The target was a 3-hydroxyacyl-CoA dehydrogenase C-terminal domain-containing protein from Bdellovibrionota.

Target sequence: MTNIQFGKTLINFGFGTKEEKKQILLENTNKDVFMDLTCYDPQDFYSIFPQLKGSFAALFCDGEKKVEVHMKEKNDDFITKLKELGFNPYVSTIVSCGFVFPRTIVQIINEAHFALEENVASKKDIDRAMKFGVNYPKGPFEWSQGREVFVKTLLHELHQKTKDDRYLPSRLL

Starting minibinder sequence: SSLKKILKKILRFVLRFASILSQNGGGFFSMFGPDDDDDDSFSAEERVLIFFFRVLKILVSARLKKES

The predicted pose of the binder on its target:
């Protein structure tokens, strides 16, 4: 995790456990905090920590640097700072567990691993098919590389919130 | 036959992928859809159908080549 501070604003980047994220908020009660909550439900944090003014999802960010952002109240300084750091913010008025892209991609990654378990196709064929299917630069196995902790963390949170066993991780993750 | 069973399994998984992409009214395609969406004005629902047939074709073709 990396923190950037300017004025009363603190921006917390990177992956951390729920406990680590909460500790950052507990240590910064007198600041306007914006936090990467890719793997979590931001509403669970907003309800506890009034200093948390917004959240964003950068853990699955790629070369386009598109980053989903939610703010409790509009904050032009935060958006300007993200742009200065090279991000392309996409601001939404609604946010849920895993935002839009991380929530979707971790489910695709998990189902791709189940398909591998059942010998539906090889990793290469699944990645190829999915890249051409959504016309995107990475398939699910390529997306999961180096992000396995993020994938498992978000799948766990989705399972806890829904009780739907579709979110239990494949053994091959 | 064994081939029919494998093809049914492929279909089932492609349907699962399509179902996931349909979540949030196809919001994935609205926000993070293909960057080369140059002249396509397809709806999110149409993009899910295009996804389904593309992936199904690729996986079935790969399996049939392997079985021949």
């Amino acid at each position: 995790m990396t923190n950037i501070q300017f004025g009363k604003t603190l921006i917390n980047f990177g992956f951390g456990t729920k406990e680590e994220k909460k500790q950052i908020l507990l240590e910064n009660t007198n600041k306007d905090v914006f936090m990467d909550l890719t793997c979590y439900d931001p509403q669970d944090f907003y309800s506890i920590f009034p200093q948390l003014k917004g959240s964003f999802a950068a853990l699955f960010c790629d070369g386009e640097k598109k980053v989903e952002v939610h703010m409790k109240e509009k904050n032009d300084d935060f958006i300007t700072k993200l742009k200065e750091l090279g991000f392309n913010p996409y601001v939404s008025t609604i946010v849920s567990c895993g935002f839009v892209f991380p929530r979707t991609i971790v489910q695709i990654i998990n189902e791709a691993h189940f398909a591998l378990e059942e010998n539906v196709a090889s990793k290469k064929d699944i990645d190829r098919a999915m890249k051409f299917g959504v016309n995107y630069p990475k398939g699910p196995f390529e997306w999961s590389q180096g992000r396995e902790v993020f994938v498992k963390t978000l799948l766990h949170e989705l399972h806890q919130k829904t009780k739907d066993d579709r979110y239990l991780p494949s053994r091959l993750l | 036959s064994s081939l029919k069973k494998i093809l049914k399994k492929i279909l089932r998984f492609v349907l699962r992928f399509a179902s996931i992409l349909s979540q949030n009214g196809g919001g994935f395609f609205s926000m993070f859809g293909p960057d080369d969406d140059d002249d396509d004005s397809f709806s999110a629902e149409e993009r899910v159908l295009i996804f389904f047939f593309r992936v199904l074709k690729i996986l079935v073709s790969a399996r049939l080549k392997k079985e021949s």

All structures and binding outcomes below were predicted computationally, and none was measured experimentally.

## Design 1

Q23V+R54T was predicted to bind about as well as the template, initially the starting sequence. Binder loop residue 23 lost its hydrogen bond to target Q107, which valine's side chain cannot form. In helix 4, T54 retained arginine's contact with target G133 and added F132. Neither original side chain appeared essential, and the template was kept.

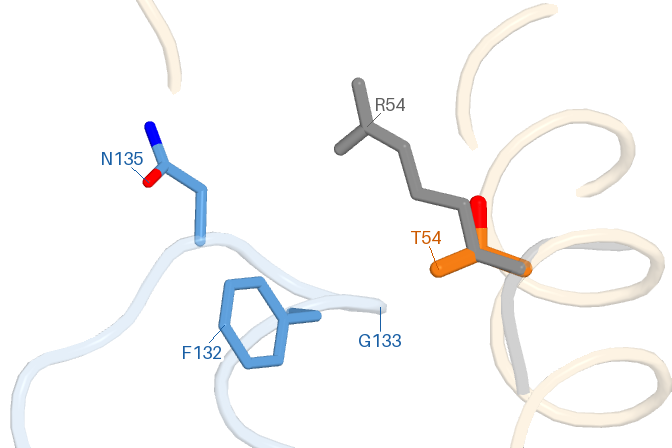
R54T near target F132, G133 and N135, with the old side chain gray, the new one orange and target residues blue. In every panel, a dashed line is a polar contact in that particular model; the discussion ignores those that don't recur across predictions.

## Design 2

According to the model, D35E+I58K+R63P probably impaired target recognition severely. No reliable complex emerged, leaving the cause open. Helix 3 residue 35, formerly near the like-charged target E64, remained acidic. In helix 4, lysine put a charge where I58 had met target A129 and F132, while proline removed the R63 hydrogen bond to the target N119 backbone.

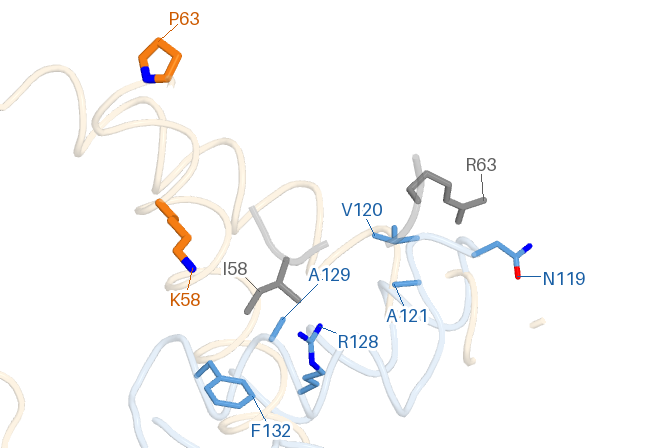
I58K and R63P, overlaid on the template pose, near target N119, A129 and F132.

## Design 3

F13R+N24W amounted to a neutral change in predicted binding. In helix 1, F13 had lain against target F114, A115, E118 and V120. Arginine kept F114 and A115 and formed salt bridges with target E111 and E118, suiting this acid-flanked patch. Loop residue 24, previously just grazing target R103, engaged V100 and R103 as tryptophan and hydrogen-bonded to T104. These contacts brought no net gain.

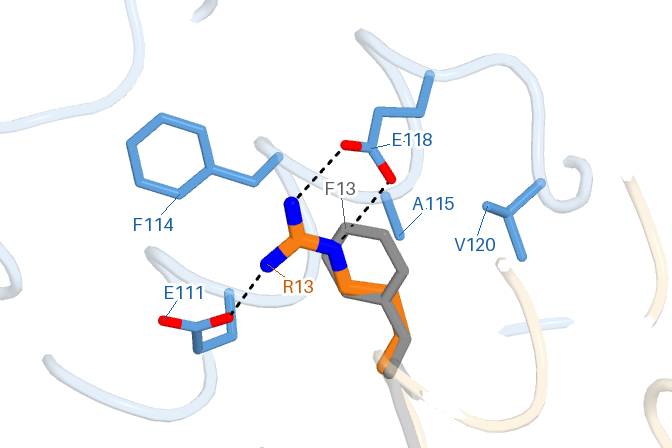
F13R near target E111, F114, A115 and E118.

## Design 4

Relative to the template, I10M+I20S+R54F was predicted to bind much more weakly. M10 preserved the helix 1 contact with target V120, whereas F54 only brushed target G133. I20, also in helix 1, had covered target Q107, I108 and E111. Serine hydrogen-bonded to target Q107 and R166 but left I108 and E111, suggesting that polar bonds substituted poorly for nonpolar coverage.

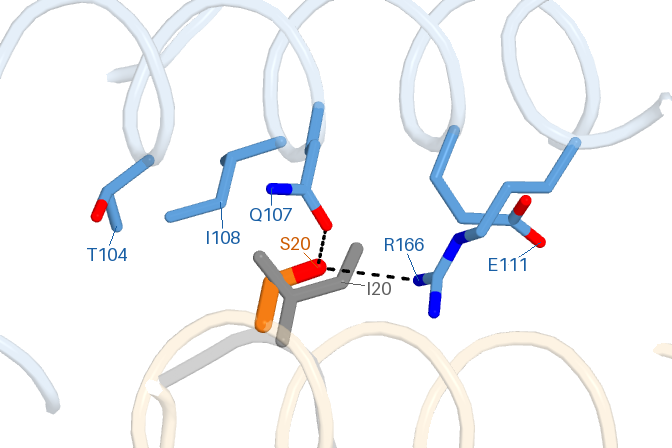
I20S near target Q107, I108, E111 and R166.

## Design 5

In the model, I20V+F32M+L59F probably left recognition intact. V20 retained target Q107 and I108 but not E111. Helix 2 residue 32 moved from target K66, E68 and F101 to V134 and Y136. In helix 4, F59 kept target A129 and exchanged D125 for V120, A121 and I126. All these positions stayed hydrophobic, which may explain the tolerance.

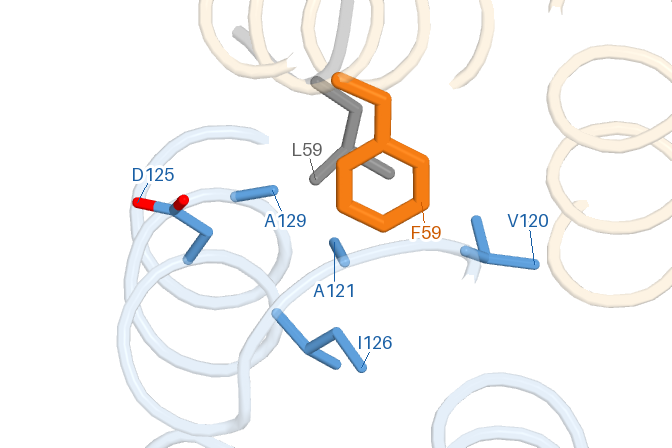
L59F near target V120, A121, D125, I126 and A129.

## Design 6

I20F+P34F represented a large downgrade in predicted binding. F20 retained target Q107 and E111 and reached R166, but lost I108, perhaps because a ring fitted less well than a branched aliphatic side chain. Loop residue 34 went from skimming target N135 to resting against Y136. Binder F51 also lost target G133.

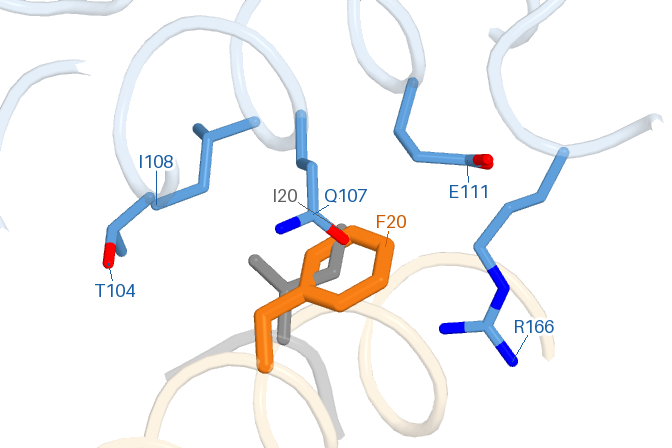
I20F near target Q107, I108, E111 and R166.

## Design 7

F17Y+F28L was expected to bind more weakly than the template. In helix 1, F17 had contacted target I108, E111, A112 and M130. Tyrosine exchanged E111 and A112 for V134, possibly shifting to accommodate its hydroxyl. In helix 2, L28 kept phenylalanine's partners, target F101 and T104, though with a smaller side chain. Either mutation could have been responsible.

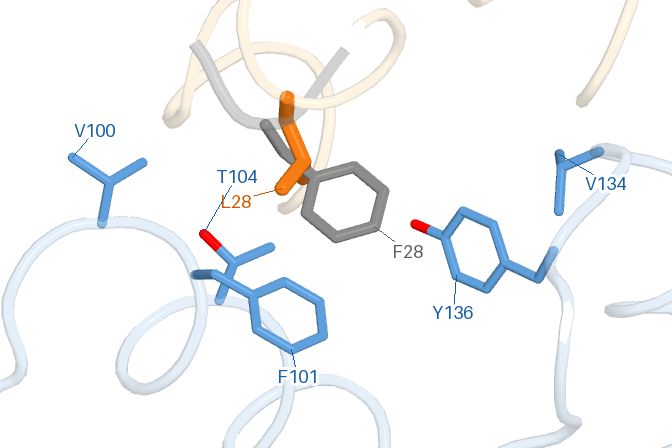
F28L near target F101 and T104.

## Design 8

The model indicated that I20V+F28Y+V55W probably impaired recognition greatly. V20 made the same contacts as in design 5, where it had been tolerated. Y28 added target Y136 to F101 and T104. In helix 4, V55 had sat against target A129 and M130, whereas tryptophan met M130 and V134. Binder F17 lost target I108, consistent with added bulk displacing the helices.

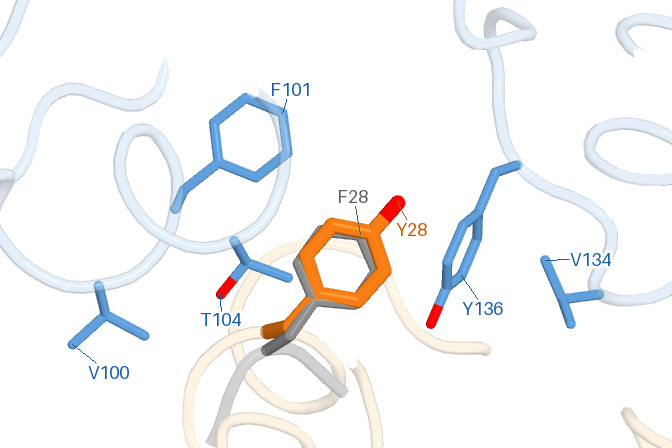
F28Y near target F101, T104 and Y136.

## Design 9

F51T+L59D ranked as a major setback for predicted binding. The model could not place the binder with confidence. In helix 4, F51 had covered target M130, G133 and V134, and L59 had met D125 and A129. Threonine offered less nonpolar surface, and aspartate could have been repelled by target D125.

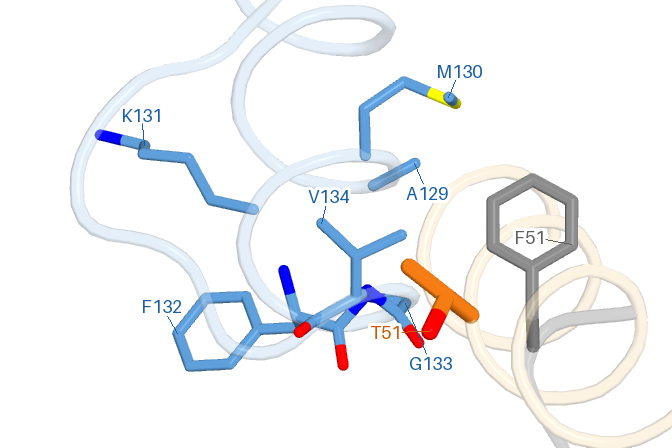
F51T, overlaid on the template pose, near target M130, G133 and V134.

## Design 10

Against the template, F28L+R54Y+R63L showed far weaker predicted binding. L28 contacted target F101, T104 and now Y136, and Y54 stayed on target G133. L63 lost arginine's hydrogen bond to the target N119 backbone without finding another partner. Binder M31, F32 and V55 also lost target Y90, K66 and M130, respectively, suggesting a distributed disturbance.

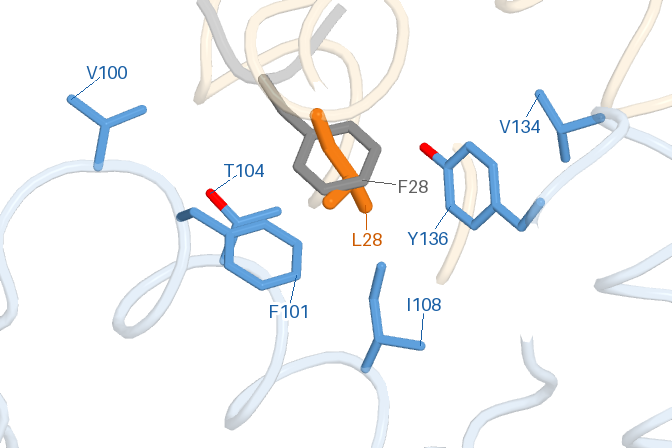
F28L near target F101, T104 and Y136.

## Design 11

By prediction, R16F+F51Y probably weakened recognition substantially. In helix 1, R16 had scarcely reached target E111; phenylalanine lay against it but could not pair with its charge. Y51 retained target V134 and lost M130 and G133. The added hydroxyl may have been ill suited to this nonpolar patch, although its effect was not isolated.

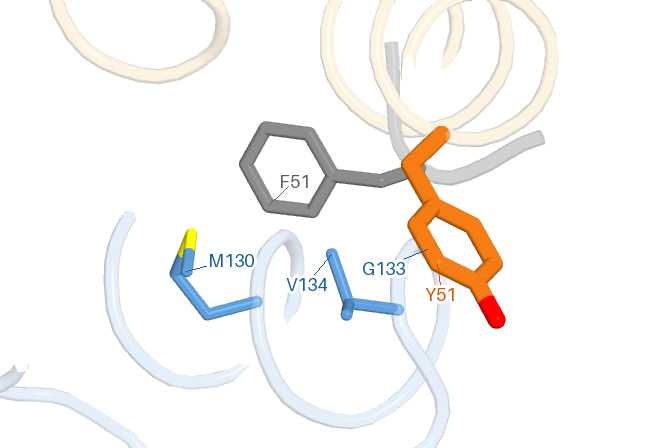
F51Y near target M130, G133 and V134.

## Design 12

L21V+I58N counted as a downgrade in predicted binding. Shortening helix 1 residue 21 left only marginal contact with target I108. N58 retained target A129 but lost F132, and binder F51 lost target G133. Reduced hydrophobic coverage by both helices was a plausible explanation.

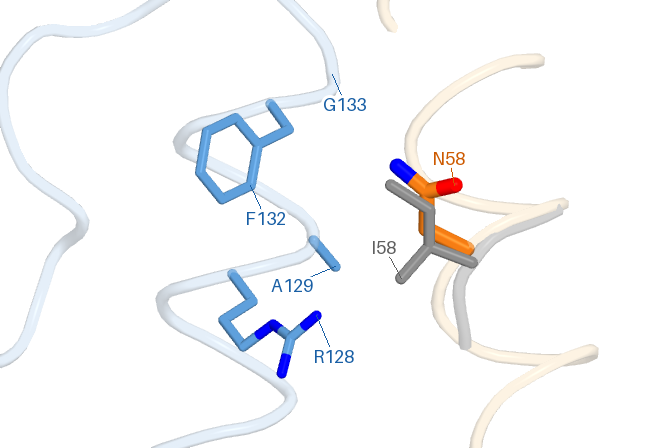
I58N near target A129 and F132.

## Design 13

F28A+I58F+L59P was predicted to bind far less tightly than the template. No dependable binding mode was found. Alanine removed the ring that had met target F101 and T104, and phenylalanine added bulk beside target A129 and F132. Proline, replacing the leucine at target D125 and A129, could have disrupted helix 4.

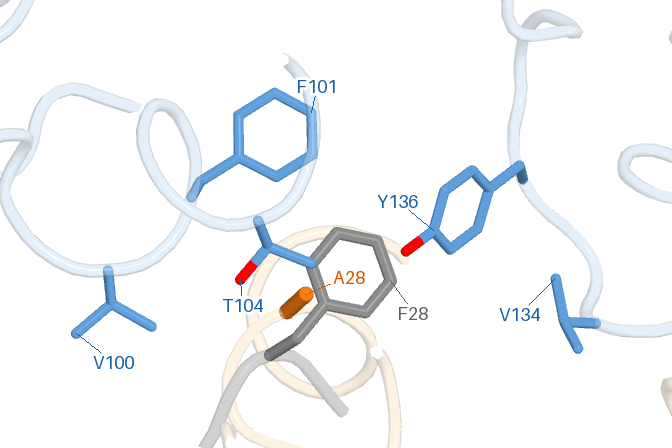
F28A near target F101 and T104.

## Design 14

According to the model, K9Y+I20Q+I58T probably caused a severe loss of recognition. The binder's placement was uncertain. Helix 1 residue K9 had hydrogen-bonded to the target E118 backbone. The other mutations put polar side chains where isoleucines had covered target I108 and F132, which may have weakened both hydrophobic patches.

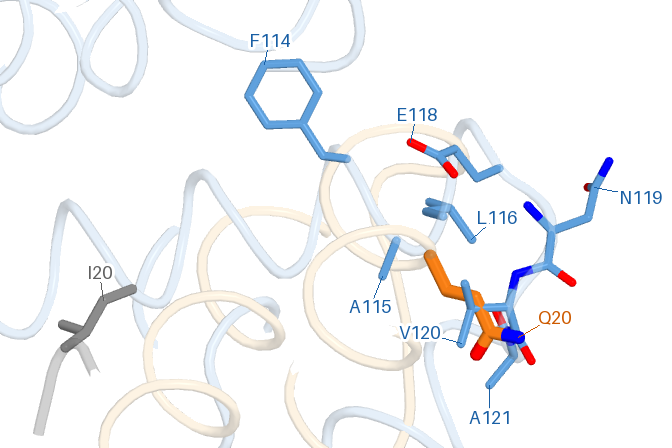
I20Q, overlaid on the template pose, with target F114, A115, E118 and V120.

## Design 15

R16K+F32L was essentially neutral for predicted binding. K16 turned a marginal contact with target E111 into a salt bridge. L32 retained target F101 and exchanged K66 and E68 for Y136, again suggesting that this position needed no aromatic ring. The backbone hydrogen bond with target K66 passed from binder M31 to S30. The template remained unchanged.

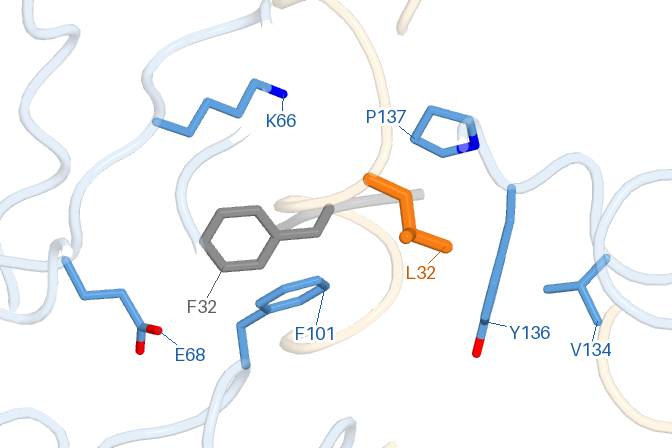
F32L near target K66, E68, F101 and Y136.

## Design 16

Compared with the template, F32E+I58D had much weaker predicted binding. The model gave no trustworthy complex. Glutamate placed a negative charge where F32 had met target F101 and the acidic E68, while aspartate replaced the isoleucine against target A129 and F132. Burying either carboxylate would probably have been costly.

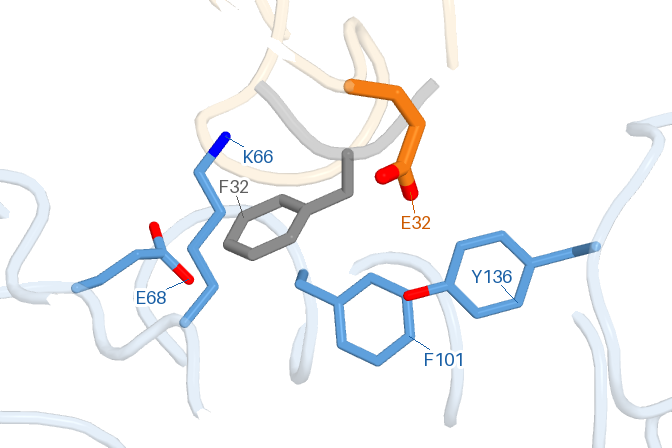
F32E, overlaid on the template pose, near target K66, E68 and F101.

## Design 17

In the model, G27E+M31I probably enhanced recognition. In helix 2, G27 had hardly reached target V100, whereas glutamate supplied a side chain to lie against it and may have stabilized the helix. I31 lost methionine's contact with target E68 but kept Y90, V100 and the backbone hydrogen bond to K66. Binder I20 gained target T104. The mutations were not tested separately, and both entered the new template.

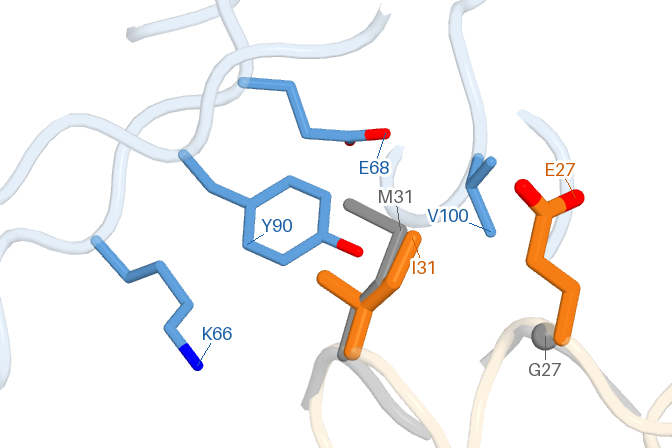
M31I and G27E near target K66, E68, Y90 and V100.

## Design 18

F32L+G33D+D38E amounted to an upgrade in predicted binding over design 17. L32 kept target F101 and traded the charged K66 and E68 for V134 and Y136, better chemical matches for leucine. Loop residue 33, previously without a stable partner, made a backbone hydrogen bond with target K66, as did binder S30, while I31 lost its own. Binder E27 gained a hydrogen bond to target Y90. Helix 3 residue 38 stayed clear of the target. F32L had appeared in the neutral design 15, so the gain may have depended on the accompanying mutations or the new template. All were retained.

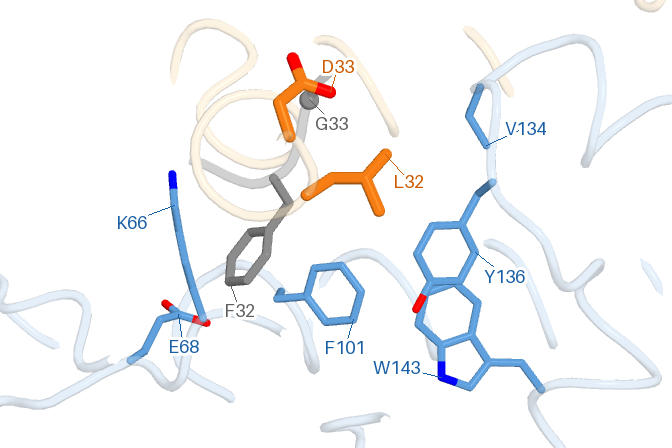
F32L and G33D near target K66, F101, V134 and Y136.

## Final design and target preferences

Design 18 was the best overall, with a confidently modelled interface and better predicted binding than the start. It carried G27E+M31I+F32L+G33D+D38E.

Final sequence: SSLKKILKKILRFVLRFASILSQNGGEFFSILDPDDDEDDSFSAEERVLIFFFRVLKILVSARLKKES

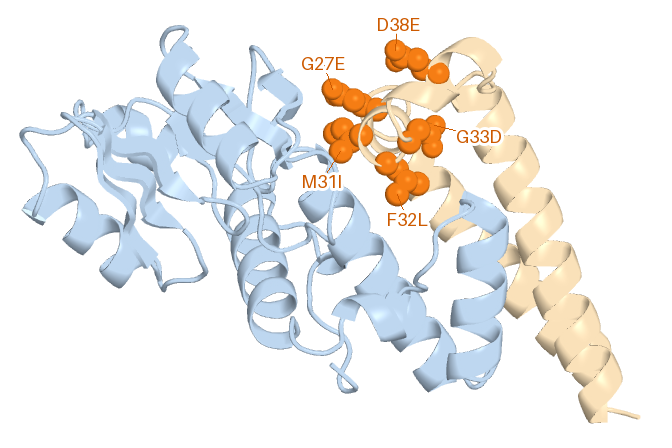
The final complex, with the target pale blue, the binder pale orange and side chains differing from the start as orange spheres.

Because mutations were always combined, preferences at single positions remained inferences. The predictions favored a hydrophobic core spread over binder helices 1, 2 and 4. In helix 1, this meant F17, L21 and isoleucine or valine at position 20, around target I108. In helix 4, it meant F51, a compact V55, I58 and leucine or phenylalanine at position 59, along target A129 to V134. In helix 2, it meant F28 against target F101 and T104, with aliphatic I31 and L32 near target V100, F101 and Y136.

At the periphery, the favored design paired binder R12 and R16 with target E118 and E111, and binder E27 and D35 with target Y90 and K66. It also kept the bond from binder R63 to the target N119 backbone. Binder positions 13 and 23 appeared more permissive.

The predictions disfavored designs with polar or charged residues at binder positions 20, 32, 51, 58 or 59, proline in helix 4, tyrosine at 17 or 51, aromatic residues at 20, 54 or 55, or any tested replacement of F28 or I58.